The target is the chromosomal replication initiator DnaA C-terminal domain-containing protein from Chryseobacterium.

Target sequence: MSDKSSVLKKVKKIVSTEVGITGAELVSQCRKQEFVYARMIFTCICNKRFGITQKEIAEYLKLKQPMISLYLSNTVKDLQHNERFRRKYNACYDRLNKLEEFHDKIEARNRILSK

Starting minibinder: QLNIFEMFSVEEILELIRELGYEIDEDDLLEAVEENEEEYEDFDEEDLLALIIFDVVEYAEKHGLPIVLQ

Predicted complex (target, then binder):
């Protein structure tokens, strides 16, 4: 079982890679649209897929909790109306699924080798 | 300074990549690891091998390298 810190770091790497920014830029306070979109995707995945609370996400990003709530609501709107955003959001989910498949393959292999 | 190849052999990584249905030569593997090496210090060993394979596959796709799915 991955702890919350491990999940936050993995999601940060996956989202930043897909969007084409650094992990440092993702967690920065910069208001460039692509950085804001990356934080929105990061927030939504951490909250909805991994159950990390809005408070914990706010602490990690060094933002106020109302901003996290705004990110979640804006993500719903952009998924409906913004094909470019939706494509990147879905690609992040696919990358996470792929990473989980690699992890599962390695665990299965290690079980065989250690027995 | 983290040395990935002291933790995991190049041969082991290449074998895992082939088992996942991909092929990459050793020079491209080394380059993919070098591009991402700074980020690996943030991760625990249990996550690290999966992340390396992920990054190598991403590198191959980004550079249009041949990927064989089996």
């Amino acid at each position: 079982m991955s702890d919350k810190s491990s999940v936050l770091k993995k999601v940060k790497k996956i989202v930043s890679t897909e969007v084409g920014i650094t992990g440092a830029e993702l967690v920065s306070q910069c208001r460039k649209q692509e950085f804001v979109y990356a934080r929105m995707i990061f927030t939504c995945i951490c909250n909805k897929r991994f159950g990390i609370t809005q408070k914990e996400i706010a602490e990690y990003l060094k933002l106020k909790q109302p901003m996290i709530s705004l990110y979640l609501s804006n993500t719903v709107k952009d998924l409906q109306h913004n094909e470019r955003f939706r494509r990147k959001y879905n690609a992040c989910y696919d990358r996470l699924n792929k990473l989980e498949e690699f992890h599962d393959k390695i665990e299965a292999r290690n079980r065989i080798l250690s027995k | 300074q983290l040395n990935i190849f002291e933790m995991f052999s190049v041969e082991e990584i290449l074998e895992l990549i082939r088992e996942l249905g991909y092929e990459i030569d050793e020079d491209d593997l080394l380059e993919a690891v070098e591009e991402n090496e700074e980020e690996y210090e943030d991760f625990d060993e249990e996550d690290l091998l999966a992340l390396i394979i992920f990054d190598v596959v991403e590198y191959a796709e980004k550079h249009g390298l041949p990927i064989v799915l089996q």

No binding was measured: every structure and effect described here comes from a structure prediction model.

We begin with A50P/L51D, in the binder's third helix. Ala50 rests against target Phe102 and His103, and Leu51 against target Lys13 and Leu99. With these mutations, the binder is expected to bind far less tightly. The model cannot place it reliably on the target. Proline disrupts helices and a buried aspartate is costly, so either could be responsible.

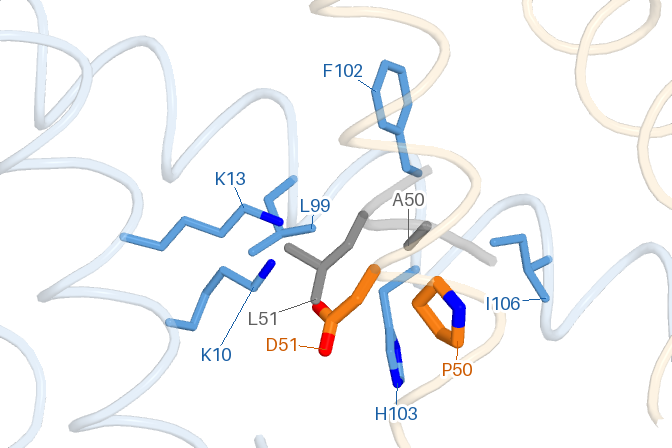
A50P/L51D near target Lys13, Leu99, Phe102 and His103, with old side chains in gray, new ones in orange and target residues in blue. These views use one predicted model apiece and draw its polar contacts as dashes; the discussion ignores those that don't recur across predictions.

D55T, also in helix 3, replaces an aspartate that forms a salt bridge with target Lys13. This variant should bind much more weakly than the parent, our best design so far. Thr55 only grazes the lysine, and binder Leu51 loses contact with target Leu99. A neutral side chain probably cannot stand in for the charge pair.

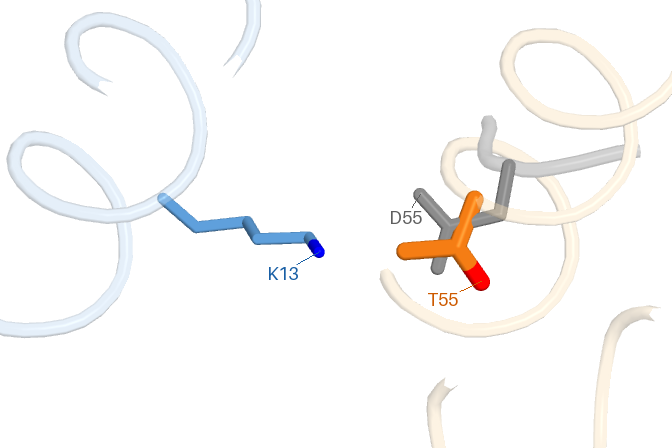
D55T beside target Lys13.

E58M changes a helix 3 glutamate paired with target Arg95. In the prediction, this mutant looks like a wash, and the parent stays. Met58 lies against the same arginine, so nonpolar packing may make up for the lost salt bridge.

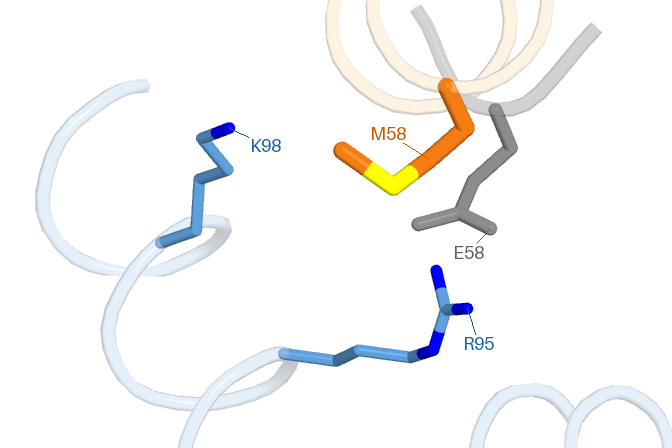
E58M with target Arg95 and Lys98.

A50D/L51N alters the alanine facing target Phe102 and His103 and the leucine facing target Lys13 and Leu99. Binding is expected to be far weaker, and no dependable bound arrangement emerges. There is no proline this time, which suggests that polar groups in this largely nonpolar patch are trouble enough.

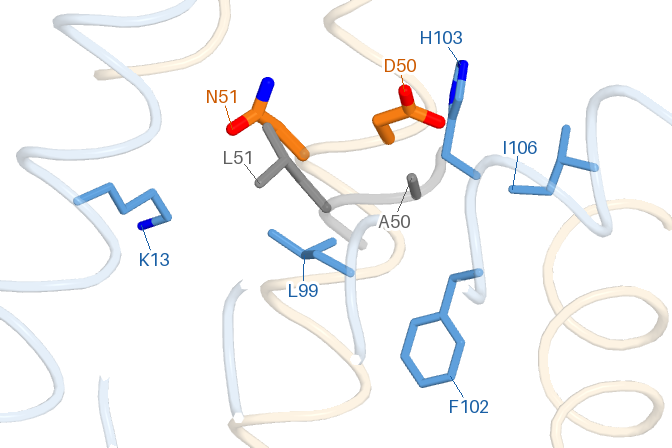
A50D/L51N near target Lys13, Leu99, Phe102 and His103.

In helix 2, E39Q removes the charge from another salt bridge partner of target Lys13. The variant should bind about as well as the parent, which we keep. Gln39 hydrogen bonds to the lysine instead. A neutral polar contact seems sufficient here, perhaps because binder Asp55 still supplies a charge.

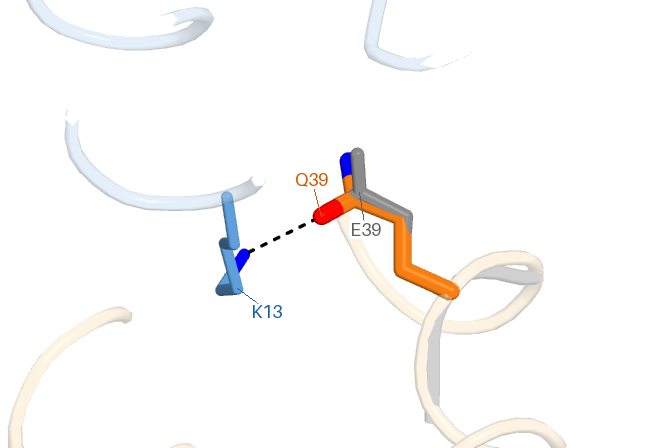
E39Q beside target Lys13.

F43Y adds a hydroxyl to a loop residue lying against target Lys9, Lys10 and Lys13. The mutant looks level with the parent in the model and is not adopted. Tyr43 keeps Lys9 and Lys13 but lets go of Lys10, while binder Asp44 approaches the like-charged target Asp3. Either ring can apparently cover the hydrocarbon stems of the lysines.

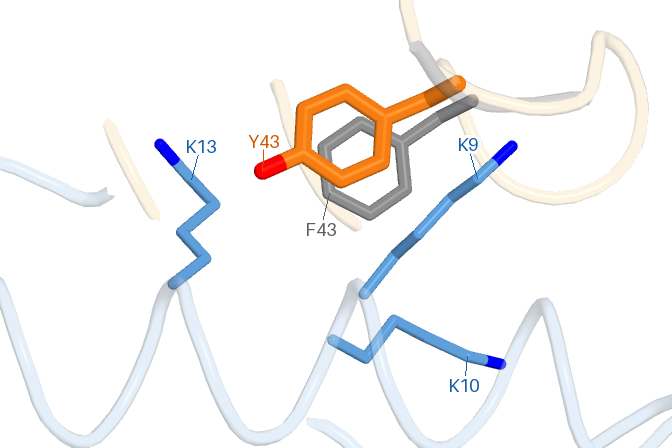
F43Y with target Lys9, Lys10 and Lys13.

D47Y/F54W enlarges two helix 3 residues. Asp47 hydrogen bonds to target Ser6 and pairs with Lys10, while Phe54 sits among target Ile14, Arg95, Leu99 and Phe102. With both mutations, the binder is expected to bind less tightly. Tyr47 touches target Lys10 and His103 without the old polar bonds, and Trp54 loses Ile14. The missing salt bridge, a poorer fit for the larger ring, or both could explain this.

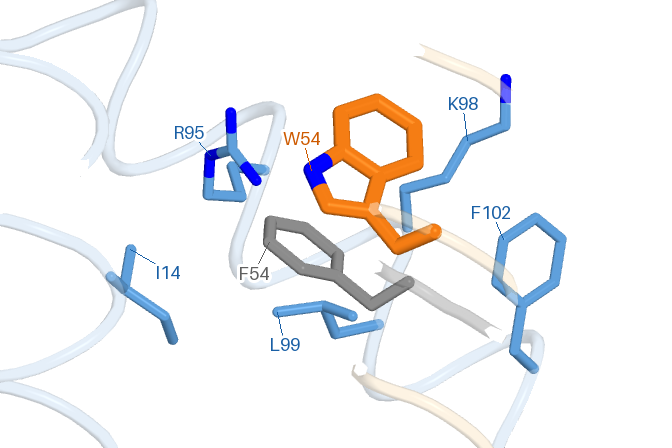
F54W among target Ile14, Arg95, Lys98, Leu99 and Phe102.

D55S puts a small polar residue in place of the aspartate paired with target Lys13. The variant should bind far less tightly than the parent. Ser55 makes no lasting contact with the target, and binder Leu51 also comes away from Lys13. Serine and threonine give the same result, pointing to the carboxylate as the useful feature.

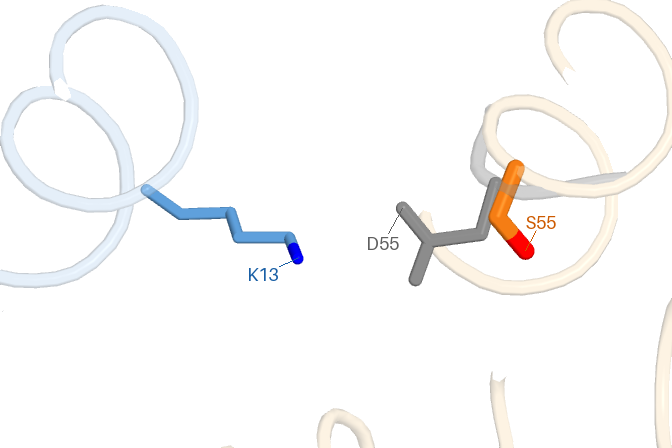
D55S beside target Lys13.

D55S/E58M combines two familiar mutations, removing salt bridges to target Lys13 and Arg95. The predicted result is a step backward, though a smaller one than for D55S alone. Ser55 again finds no partner, Met58 leans on Arg95, and binder Glu61 switches from target Lys98 to Arg95. That rearrangement may soften the loss.

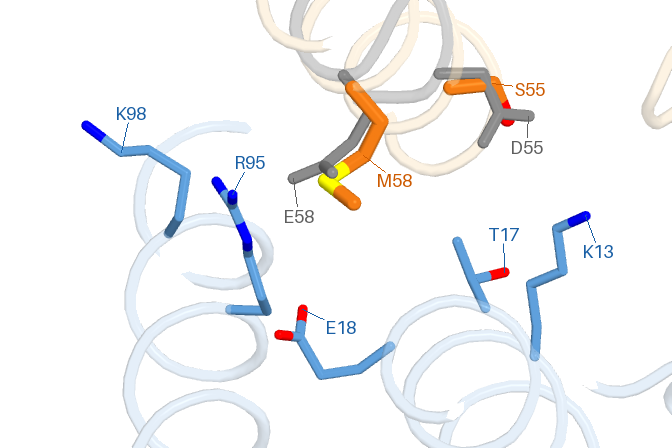
D55S/E58M with target Lys13, Thr17, Arg95 and Lys98.

L49F/L51Q changes two helix 3 leucines, the first touching target Ile106 and the second target Lys13 and Leu99. The binder is expected to hold on less tightly. Phe49 still meets Ile106, but Gln51 keeps only Lys13. Losing the nonpolar contact with Leu99 is a plausible cause, consistent with the other polar residues tried at 51, although none was tested alone.

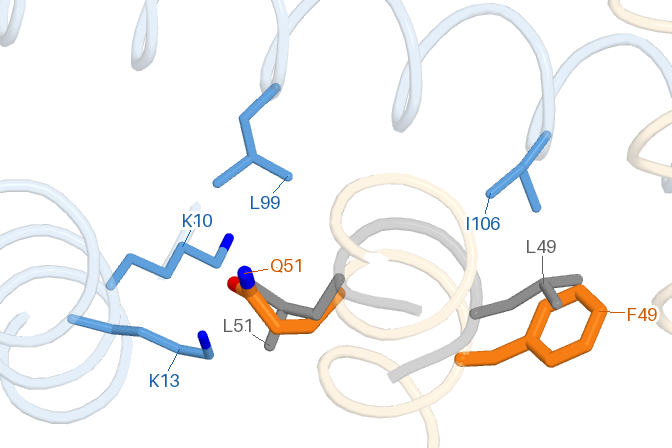
L49F/L51Q with target Lys10, Lys13, Leu99 and Ile106.

I53M/E58M places two methionines in helix 3, where Ile53 touches target Phe102 and Glu58 pairs with target Arg95. This variant should bind more tightly, and it becomes the parent. Met53 spans target Phe102 and Ile106, and Met58 reaches target Thr17 as well as Arg95. Binder Phe54 shifts from target Leu99 toward Lys13 and Thr17. Since E58M alone made little difference, the gain probably comes from the longer reach of Met53 or from the two working together.

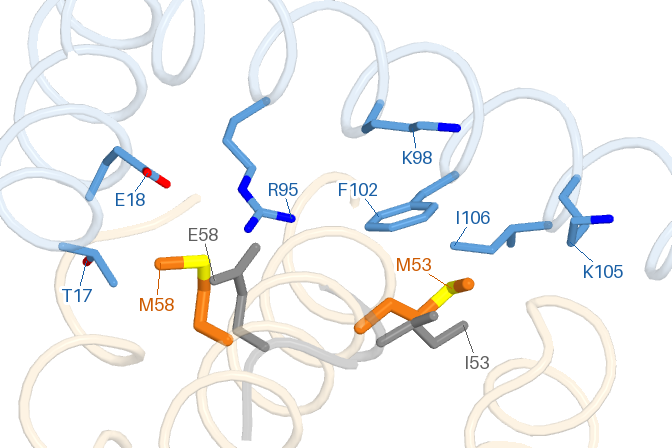
I53M/E58M with target Thr17, Arg95, Phe102 and Ile106.

Next is E19H/F54M. In the new parent, Glu19 of helix 1 just brushes target Lys105, and Phe54 contacts target Lys13, Ile14, Thr17 and Arg95. The mutant looks like a step backward in the prediction. His19 has no stable partner, while Met54 settles against target Arg95, Lys98, Leu99 and Phe102. Like tryptophan, it gives up Ile14, which may matter, as may removing an acid near a basic surface.

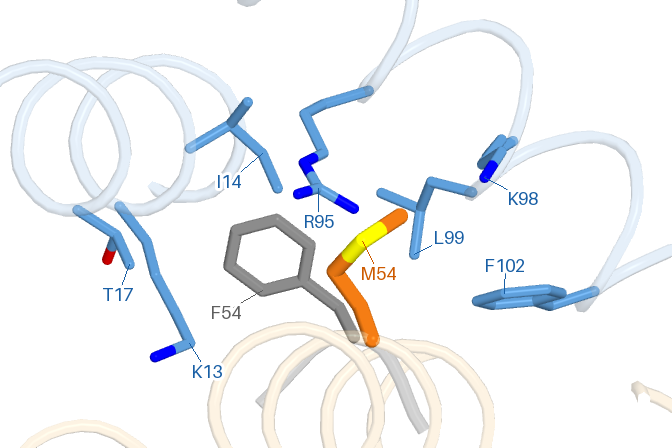
F54M among target Ile14, Arg95, Lys98, Leu99 and Phe102.

E46V replaces a helix 3 glutamate that makes only glancing contact with target His103. With E46V, the binder is expected to bind more tightly, and the mutation is carried forward. Val46 nestles against target His103, Ile106 and Glu107. Elsewhere, binder Tyr22 and Val57 pick up target Phe102, while binder Glu15 loses its salt bridge to target Arg109. Valine likely helps by adding nonpolar contact and removing a negative charge near Glu107.

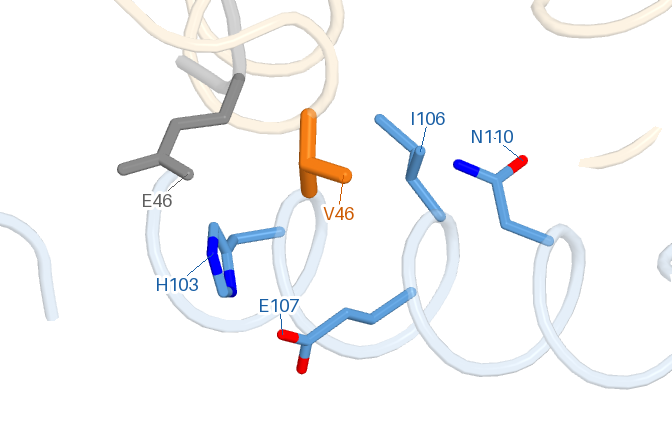
E46V with target His103, Ile106, Glu107 and Asn110.

E39D/F54L shrinks two side chains. Glu39 pairs with target Lys13, and Phe54 lies against target Lys13, Ile14, Thr17 and Arg95. The variant should bind more tightly than the parent, and takes its place. Asp39 preserves the salt bridge, Leu54 fits among target Ile14, Lys98, Leu99 and Phe102, and binder Leu51 regains Lys13. Unlike tryptophan or methionine, leucine holds Ile14 together with Leu99 and Phe102. That is an attractive explanation, but we cannot separate it from the effect of E39D.

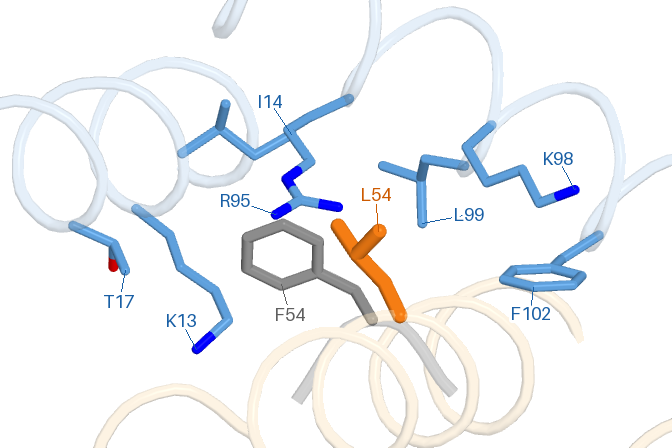
F54L among target Ile14, Lys98, Leu99 and Phe102.

E41D/L49E involves a loop glutamate, hydrogen bonded through the backbone to target Lys9, and the leucine on target Ile106. In the model, this mutant is a large step backward. Asp41 loses its contact. Glu49 still touches Ile106 and pairs with target Arg109, but binder Glu19 loses its own bridge to that arginine. Putting a charge against isoleucine may cost more than the new pairing returns, and the lost loop bond may add to the penalty.

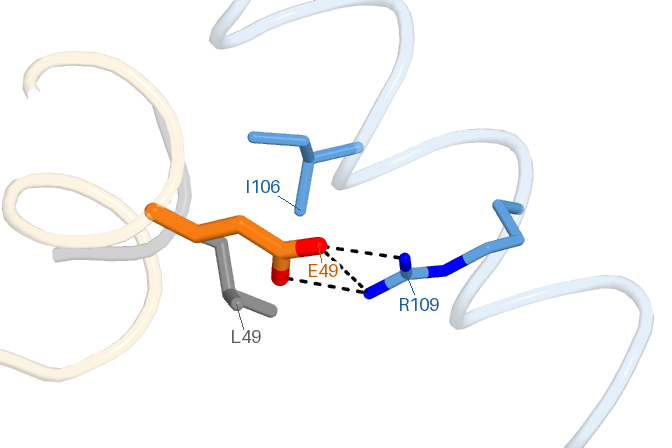
L49E with target Ile106 and Arg109.

L16Q/E61R changes a helix 1 leucine lying on target Ile106 and Arg109, and a helix 3 glutamate paired with target Arg95. The binder is expected to bind far less tightly. Gln16 keeps only Arg109, Arg61 sits near the positive target Lys98, and binder Asp39 loses its salt bridge to target Lys13. Both reduced nonpolar contact and charge repulsion are likely contributors.

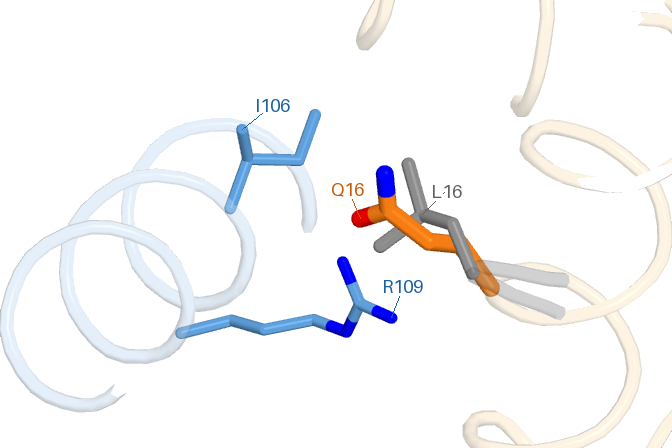
L16Q with target Ile106 and Arg109.

F43Q/A50N introduces two amides. Phe43 in this parent covers target Ser6, Lys9 and Lys10, and Ala50 faces target Phe102 and His103. The variant should bind much more weakly than the parent. The model gives no trustworthy complex, so we have no new contacts to read. Every variant that alters Ala50 behaves this way, suggesting a tight nonpolar site, though each carries a second mutation.

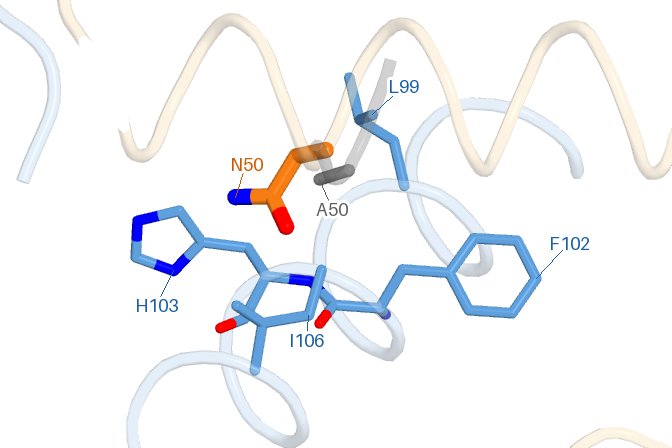
A50N laid onto the earlier design's pose, near target Leu99, Phe102, His103 and Ile106.

L2F/F43L swaps residue types at two loop positions. Leu2 has no regular contact with the target, whereas Phe43 rests on target Ser6, Lys9 and Lys10. The predicted effect is a step backward. Phe2 remains unengaged, and Leu43 only skims target Ser2, Ser6 and Lys10. Binder Asp42 also loses its backbone hydrogen bond to target Lys9. A broad ring at 43 probably seats this loop better than leucine does, although an indirect effect of L2F remains possible.

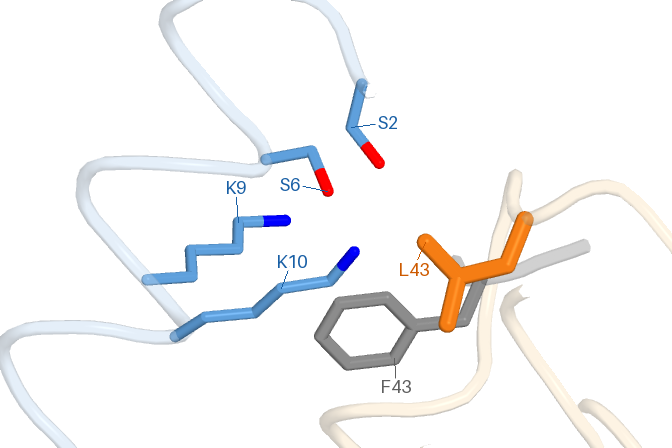
F43L with target Ser2, Ser6, Lys9 and Lys10.

The best design overall carries E39D/E46V/I53M/F54L/E58M. It is predicted to bind far better than the starting design, and the model is confident in its interface.

Final sequence: QLNIFEMFSVEEILELIRELGYEIDEDDLLEAVEENEEDYEDFDEVDLLALIMLDVVMYAEKHGLPIVLQ

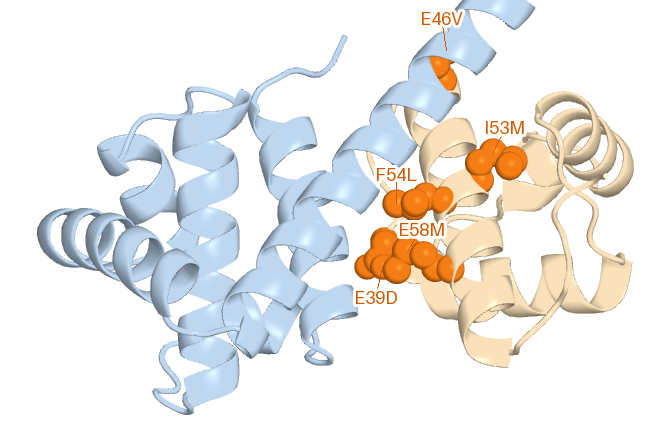
The whole final complex, with the target in pale blue, the binder in pale orange and side chains that differ from the start as orange spheres.

What does this target want from a binder? The predictions favor a nonpolar face on helix 3, laid against target Ile14, Leu99, Phe102, His103 and Ile106. That means valine at 46, a small alanine at 50, methionine at 53 and leucines at 49, 51 and 54, with Leu16 from helix 1 also covering target Ile106. Of these preferences, only valine at 46 rests on a single mutation. The rest are inferred from pairs.

Around that core, the predictions favor acids facing the target's basic residues. The clearest case is binder Asp55 with target Lys13, and binder Glu19, Asp47 and Glu61 pair with target Arg109, Lys10 and Arg95, respectively. Not every salt bridge appears necessary, since position 39 tolerates glutamine and position 58 takes methionine. At 43, an aromatic ring is favored for lying across the target's lysines.

The predictions argue against polar or charged side chains at 16, 49, 50 and 51, proline at 50, and serine or threonine at 55. They also discourage like charges facing each other, such as an acid at 46 near target Glu107 or arginine at 61 near target Lys98.